# Side-chain preferences of a minibinder against a Porphyromonas DUF721 protein

A tyrosine projects from a helix of the Porphyromonas DUF721 domain-containing protein, between a hydrophobic patch and a strand with exposed backbone groups. A 63-residue helical minibinder was modelled against this site and mutated in successive variants, each built on the best design so far (the working design). Nothing was tested at the bench; all structures and effects on binding are computed predictions.

Target sequence: MVLLLILRTMRHYKTEKIGSLLQKKRYELDVLKLVKQYKELSTAWANIPDPTLQKIKVNHQITQDNTLQIVCPSSVALTYVRQRRDIIESSLRGFMSAHLIKSLEIIIK

Starting binder sequence: SEEEEVEELIEKIRRTLGHVSPETKEYVREVLRIVEEEGFNPNQAIQILVHLLKFVIRVSRNS

Predicted starting complex, target first:
């Protein structure tokens, strides 16, 4: 009786350990997913055919709502980048579709 | 500055590594190498490093 209870307890403990390992692996993959997204975003941004855009030091970030935010360093940069929204969206379409990004925001902070 | 914040996060992650398994240490070192070598802008690096720090803290508690 006691031995059977001990064996059931050890089986339950092993199952909990497997569940914890899978959650750990999920967290690891979430970090690597973010790394991959930003590396691909940097590549896609660099391919935009506008030399002045490439000189503007914007920050690129993806919100939890799957919004791509282009954060401009100044009001002048904001105006310039917003005027080129169509070419930016066209150039980034493949990246946004591949990562399920639904919208683009061009902001200043 | 954002560059200083990146360095502070990296140092905090490194200090926390003493409490995790060798397998987790190797994973964390590989992610840090990628952040340092792949040329992310500082805001992107901060977001990656915040997620990595949260992961290290969680694994450290559950060990």
């Amino acid at each position: 009786m006691v031995l059977l209870l001990i064996l059931r307890t050890m089986r339950h403990y092993k199952t909990e350990k497997i569940g914890s390992l899978l959650q750990k692996k999920r967290y690891e993959l979430d970090v690597l997913k973010l790394v991959k997204q930003y590396k691909e975003l940097s590549t896609a941004w660099a391919n935009i055919p506008d030399p002045t855009l490439q000189k503007i030091k914007v920050n690129h970030q993806i919100t939890q709502d799957n919004t791509l935010q282009i954060v401009c360093p100044s009001s002048v940069a904001l105006t310039y980048v917003r005027q080129r929204r169509d070419i930016i969206e066209s150039s980034l379409r493949g990246f946004m579709s591949a990562h399920l990004i639904k919208s683009l925001e061009i902001i200043i902070k | 500055s954002e560059e200083e914040e990146v360095e502070e996060l990296i140092e905090k992650i490194r200090r926390t590594l003493g409490h995790v398994s060798p397998e987790t240490k190797e994973y964390v070192r590989e992610v840090l190498r990628i952040v340092e070598e792949e040329g992310f802008n500082p805001n992107q690096a901060i977001q990656i490093l915040v997620h990595l720090l949260k992961f290290v803290i969680r694994v450290s508690r559950n060990s």

Initially, the binder's second and third helices lay against the target helix from Lys24 to Lys39. Their connecting loop and the start of helix 3 reached the target strand at Asn59 and His60.

## 1. Y27N and N43E

Binder Tyr27, in helix 2, rested on target Glu28 and Leu32 and hydrogen-bonded to the Glu28 backbone, while Asn43, in helix 3, touched target Asn59. Mutating both was computed to be unfavorable, and the starting design was retained. Glu43 made a backbone hydrogen bond with target Gln61, but the binder shifted and Asn27 only grazed target Val2 and Leu5. Loss of the ring may have loosened the fit, although neither mutation was isolated.

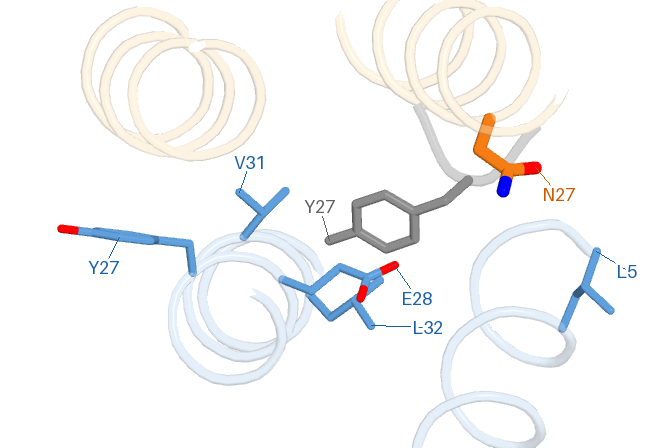
Y27N is shown with the old side chain in gray, the new one in orange, and target residues, including Glu28 and Leu32, in blue. Here and below, any dashes link polar atoms that lie close in one sampled model; only those that persist from model to model count as bonds in the text.

## 2. N43P

Binder Asn43, beside target Asn59, was next changed alone. Proline was predicted to be beneficial and entered the working design. It lay against target Gln61, and binder Gln47 gained a hydrogen bond to the backbone of target Ile62. Proline suits the first turn of a helix, and its rigidity may have steadied helix 3 against the strand.

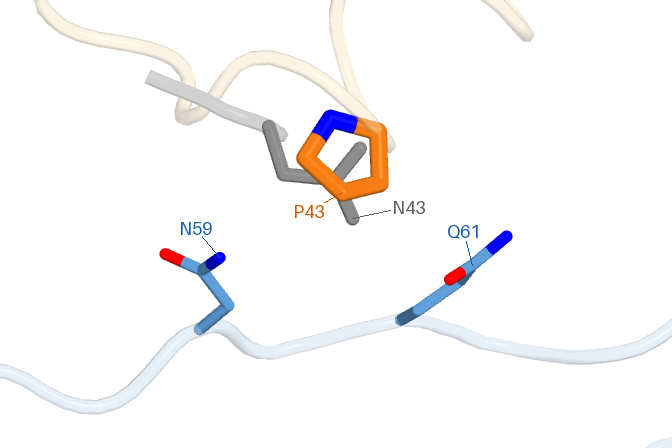
N43P is shown beside target Asn59 and Gln61.

## 3. Y27R and V31I

In helix 2, binder Tyr27 covered target Glu28 and Leu32, and binder Val31 met the target's own Val31. The double mutation was predicted to be deleterious and was dropped. Ile31 kept the valine contact, whereas Arg27 traded the ring's contacts for a salt bridge to target Glu28. An exposed charge pair may have been poor compensation, though the bulkier isoleucine could also have contributed.

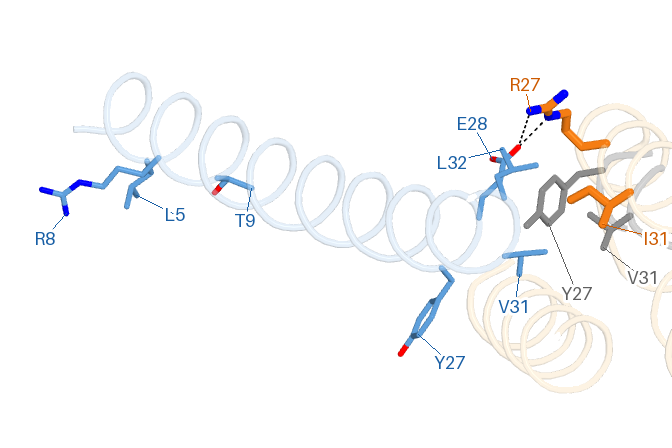
Y27R and V31I are shown near target Glu28, Val31 and Leu32.

## 4. E26R

Binder Glu26, in helix 2, had no lasting contact with the target. Reversing its charge was predicted to be neutral, leaving the working design unchanged. Arg26 found no stable partner either, which probably explains the indifference.

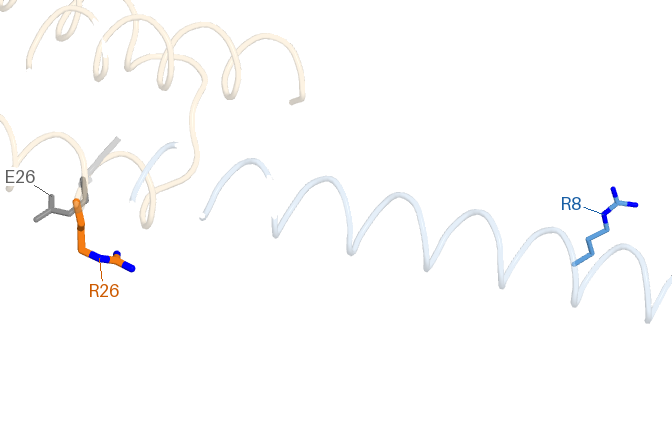
E26R is shown with target Arg8.

## 5. Y27F and E38F

Binder Tyr27 lost the hydroxyl available to the target Glu28 backbone, and binder Glu38, in helix 2, lost the carboxylate paired with target Lys39. The combination was computed to be favorable and was carried forward. Phe27 packed against target Glu28, Val31 and Leu32, and Phe38 against target Lys39 and Ser42. Binder Asn41 also gained a hydrogen bond to the target His60 backbone. Burying nonpolar surface, including the lysine's aliphatic stem, plausibly outweighed the lost polar bonds, but each ring's share is unknown.

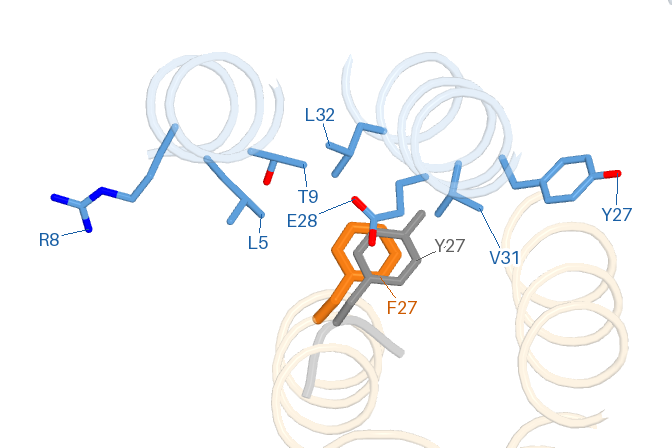
Y27F is shown near target Glu28, Val31 and Leu32.

## 6. F38Y and I48F

Binder Phe38 lay on target Lys39 and Ser42, and Ile48, in helix 3, sat among target Leu34, Val35 and Tyr38. Enlarging both was predicted to be strongly deleterious, and neither mutation was kept. The variant could not be placed reliably on the target, so its contacts are unknown. A ring at position 48 may have overfilled the space, although the added hydroxyl at 38 cannot be excluded as a cause.

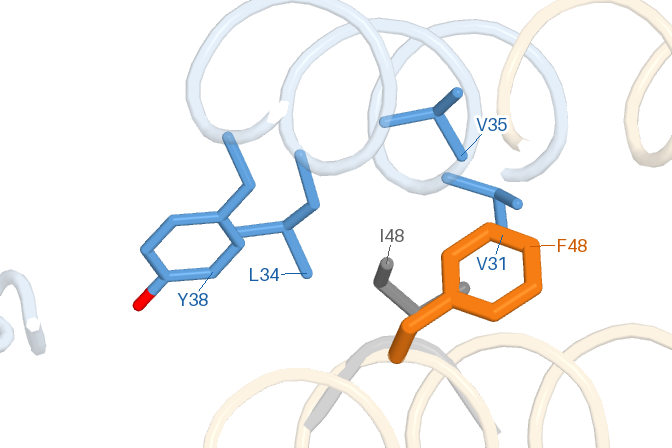
I48F is shown superimposed on the earlier design's pose, with target Val31, Leu34, Val35 and Tyr38.

## 7. F40A

Phe40, in the binder's loop, leaned on target Tyr38 and Lys39. Its truncation was computed to be highly unfavorable, so phenylalanine stayed. Ala40 made no persistent contact, and hydrogen bonds from binder Thr24 to target Lys24 and from binder Asn41 to target His60 disappeared. The ring appeared both to bury surface and to position the binder.

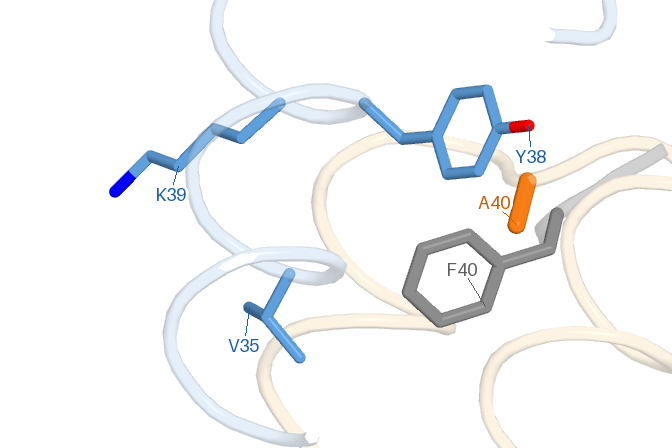
F40A is shown with target Val35, Tyr38 and Lys39.

## 8. Q47N and R58M

In helix 3, binder Gln47 touched and hydrogen-bonded to target Tyr38, and binder Arg58 lay on target Tyr27. Their replacement was predicted to be neutral and was not adopted. Asn47 preserved both tyrosine interactions and Met58 spread over target Gln23, Lys24 and Tyr27, but binder Asn41 lost its bond to the strand. Gains and losses may have cancelled.

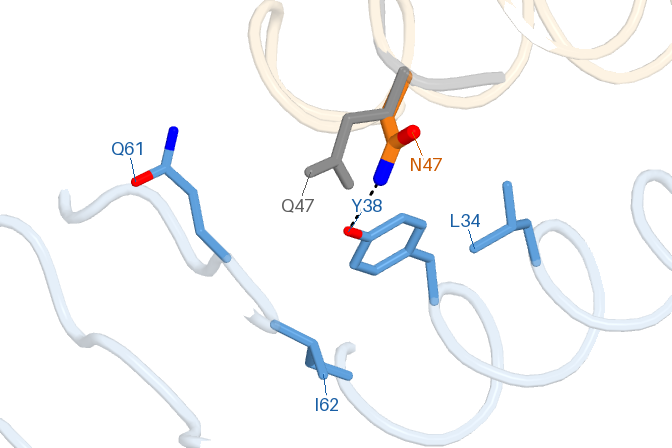
Q47N is shown with target Leu34, Tyr38, Gln61 and Ile62.

## 9. R58A and V59A

Late in helix 3, binder Arg58 and Val59 contacted target Tyr27 and Lys24, respectively. Shortening both was predicted to be beneficial and gave the next working design. Both alanines touched target Lys24, which lost its hydrogen bond to binder Thr24. Binder Gln47, His51 and Lys54 gained contacts with target Leu34, Asp30 and Tyr27, respectively, suggesting that smaller side chains let the helix settle closer.

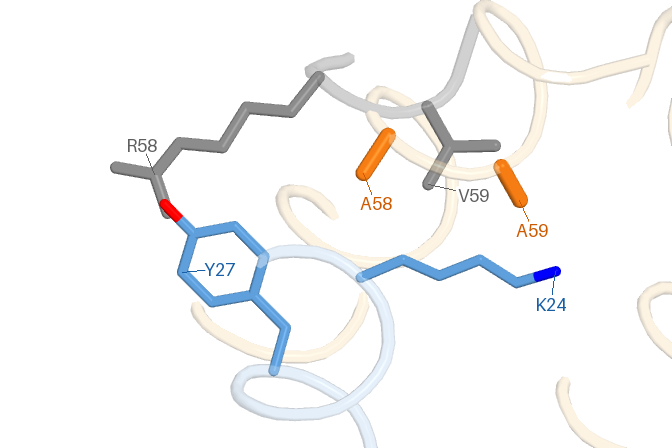
R58A and V59A are shown with target Lys24 and Tyr27.

## 10. E2Q and N41L

Binder Glu2, in helix 1, brushed target Asn59, while the loop's Asn41 touched that residue and hydrogen-bonded to the target His60 backbone. The mutations were computed to make little difference and were set aside. Gln2 had no regular contact, and Leu41 rested on target Asn59 and His60, perhaps replacing the hydrogen bond with packing of similar value.

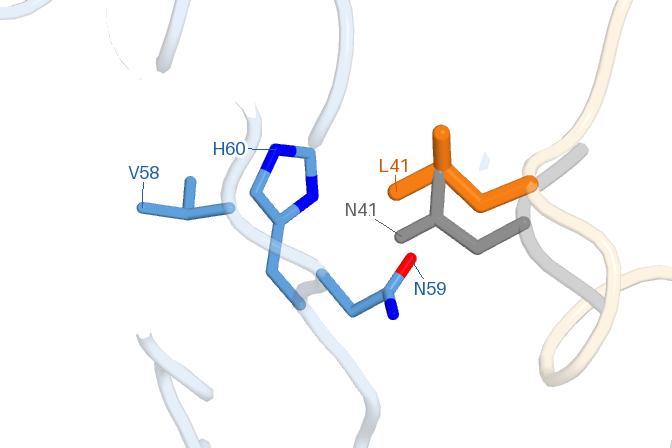
N41L is shown with target Val58, Asn59 and His60.

## 11. A59S

Binder Ala59 touched target Lys24. Serine here was predicted to be neutral, and alanine remained. Ser59 made the same contact, consistent with tolerance for a small polar group.

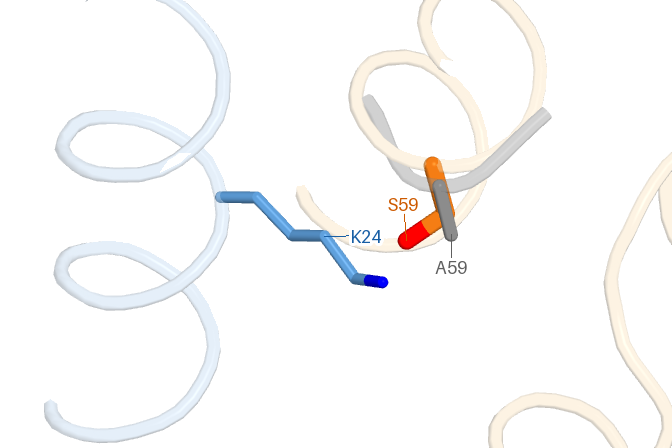
A59S is shown beside target Lys24.

## 12. P43Q and Q44H

Binder Pro43 now lay on target Asn59, and binder Gln44 bridged the target's helix and strand, touching Tyr38 and hydrogen-bonding to the His60 backbone. Changing both was computed to be unfavorable, so the working design stood. Gln43 and His44 touched the same partners, but the His60 bond was lost, as were binder Gln47's links to target Leu34 and Ile62. Either lost rigidity or the missing amide at 44 could have disturbed this network.

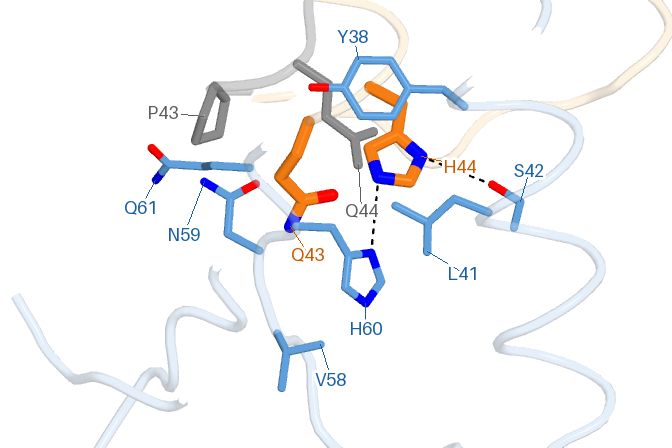
P43Q and Q44H are shown near target Tyr38, Asn59, His60 and Gln61.

## 13. P43A and A59L

Near opposite ends of helix 3, binder Pro43 met target Asn59 and binder Ala59 met target Lys24. This variant was predicted to be severely deleterious and was discarded. Ala43 touched target Gln61 and Leu59 stayed on Lys24, but the contacts gained along the helix in variant 9 vanished. Leucine may have propped the helix away, with proline's removal possibly adding to the cost.

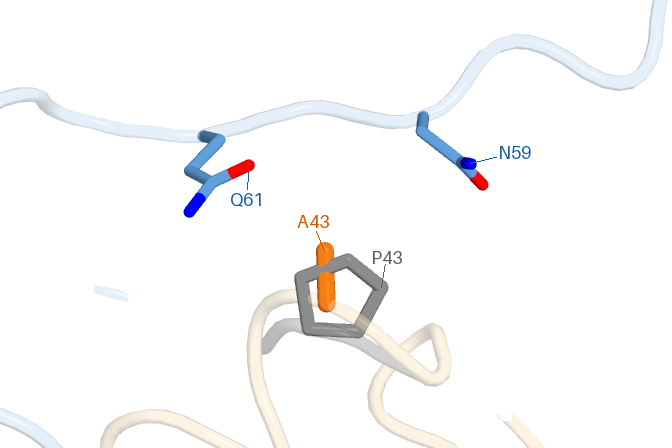
P43A is shown with target Asn59 and Gln61.

## 14. P43H and A59D

The same binder residues, facing target Asn59 and Lys24, became histidine and aspartate. The result was computed to be unfavorable and was not carried forward. His43 lay on target Gln61 and Asp59 formed a salt bridge with Lys24, while binder Gln47 left target Leu34. The charge pair apparently could not offset losing proline or partly burying a carboxylate.

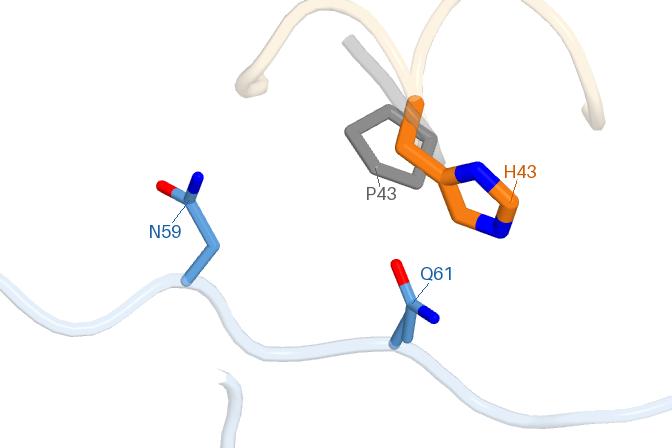
P43H is shown with target Asn59 and Gln61.

## 15. F38D and Q47Y

Binder Phe38 covered target Lys39 and Ser42. Binder Gln47 touched target Leu34 and Tyr38 and hydrogen-bonded to both Tyr38 and the Ile62 backbone. Replacing the two was predicted to be strongly deleterious, and both were retained. Asp38 paired with Lys39, and Tyr47 kept the packing but neither hydrogen bond. The loss of the ring at 38, the amide at 47, or both probably accounted for the decline.

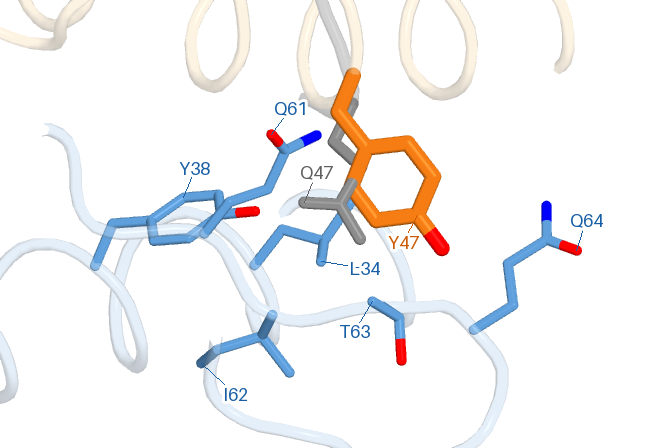
Q47Y is shown near target Leu34, Tyr38 and Ile62.

## 16. H51N and N62A

In helix 3, binder His51 contacted target Asp30 and Leu34, while binder Asn62 hydrogen-bonded to target Ser20 and touched Leu21. The pair of mutations was computed to be favorable and joined the working design. Asn51 only skimmed the target, Ala62 sat on Ser20 and Leu21, and binder Ala58 reached target Gln23. Reduced bulk may again have eased the fit, but the contacts do not clearly explain the gain.

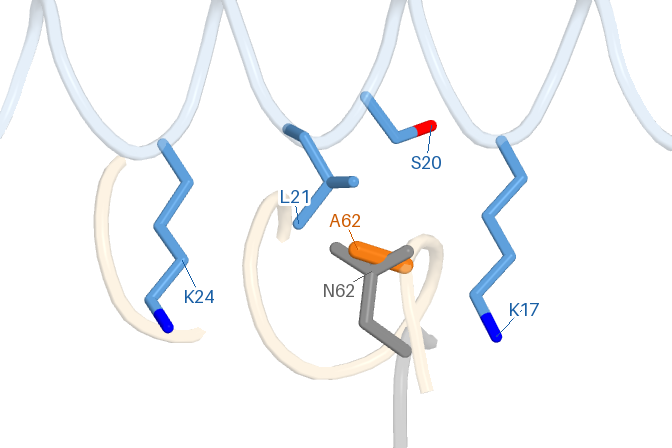
N62A is shown with target Lys17, Ser20, Leu21 and Lys24.

## 17. V50T and S63Q

Neither binder Val50, in helix 3, nor the terminal Ser63 consistently touched the target. Mutating them was predicted to be neutral, and the working design was kept. Thr50 remained uninvolved and Gln63 just reached target Lys17, presumably too lightly to matter.

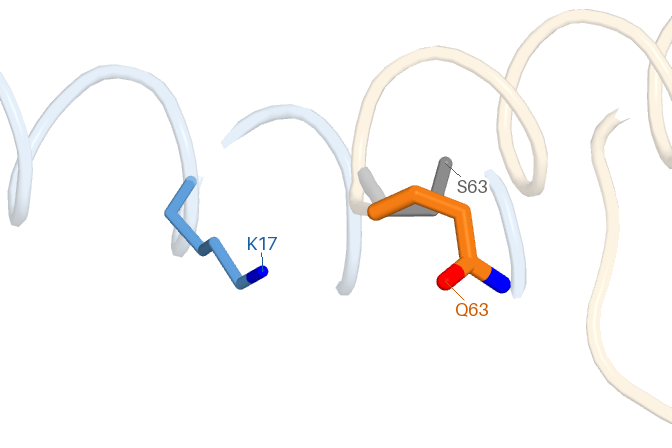
S63Q is shown with target Lys17.

## The resulting design

Variant 16 was the best overall, combining Y27F, E38F, N43P, H51N, R58A, V59A and N62A. It was computed to be far more favorable than the starting design, with a confidently modelled interface.

Final binder sequence: SEEEEVEELIEKIRRTLGHVSPETKEFVREVLRIVEEFGFNPPQAIQILVNLLKFVIAASRAS

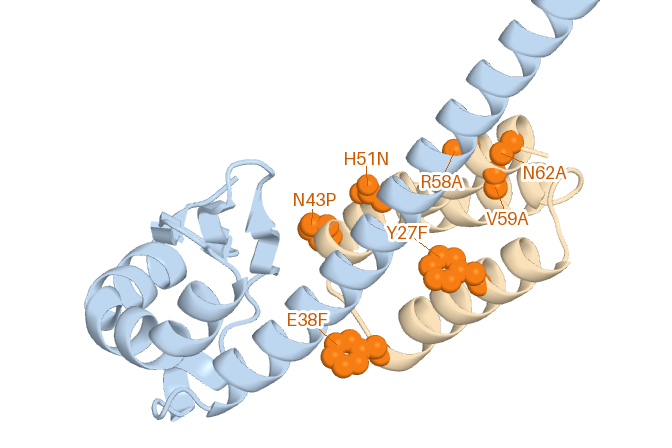
The whole complex is shown with the target in pale blue, the binder in pale orange, and side chains that differ from the start as orange spheres.

## What the predictions favor

Against the target helix, the predictions favor nonpolar packing. Binder Phe40, on target Val35, Tyr38 and Lys39, had the clearest support. Phenylalanines at binder positions 27 and 38 helped as a pair, while aliphatic Val31, Ile48 and Leu52 covered target Val31 and Val35.

Near the target strand, they favor proline at binder position 43 and amides at 44 and 47 that link target Tyr38 to the backbone of His60 and Ile62. Farther along helix 3, where binder Phe55 lay across target Lys24, Tyr27 and Glu28, they favor small residues at 58, 59 and 62 and asparagine at 51, although these arrived in pairs.

The predictions argue against truncating Phe40. More tentatively, because the mutations were combined, they also argue against replacing Pro43, adding bulk at 48 or 59, placing rings at 44 or 47, or exchanging aromatic packing at 27 or 38 for salt bridges.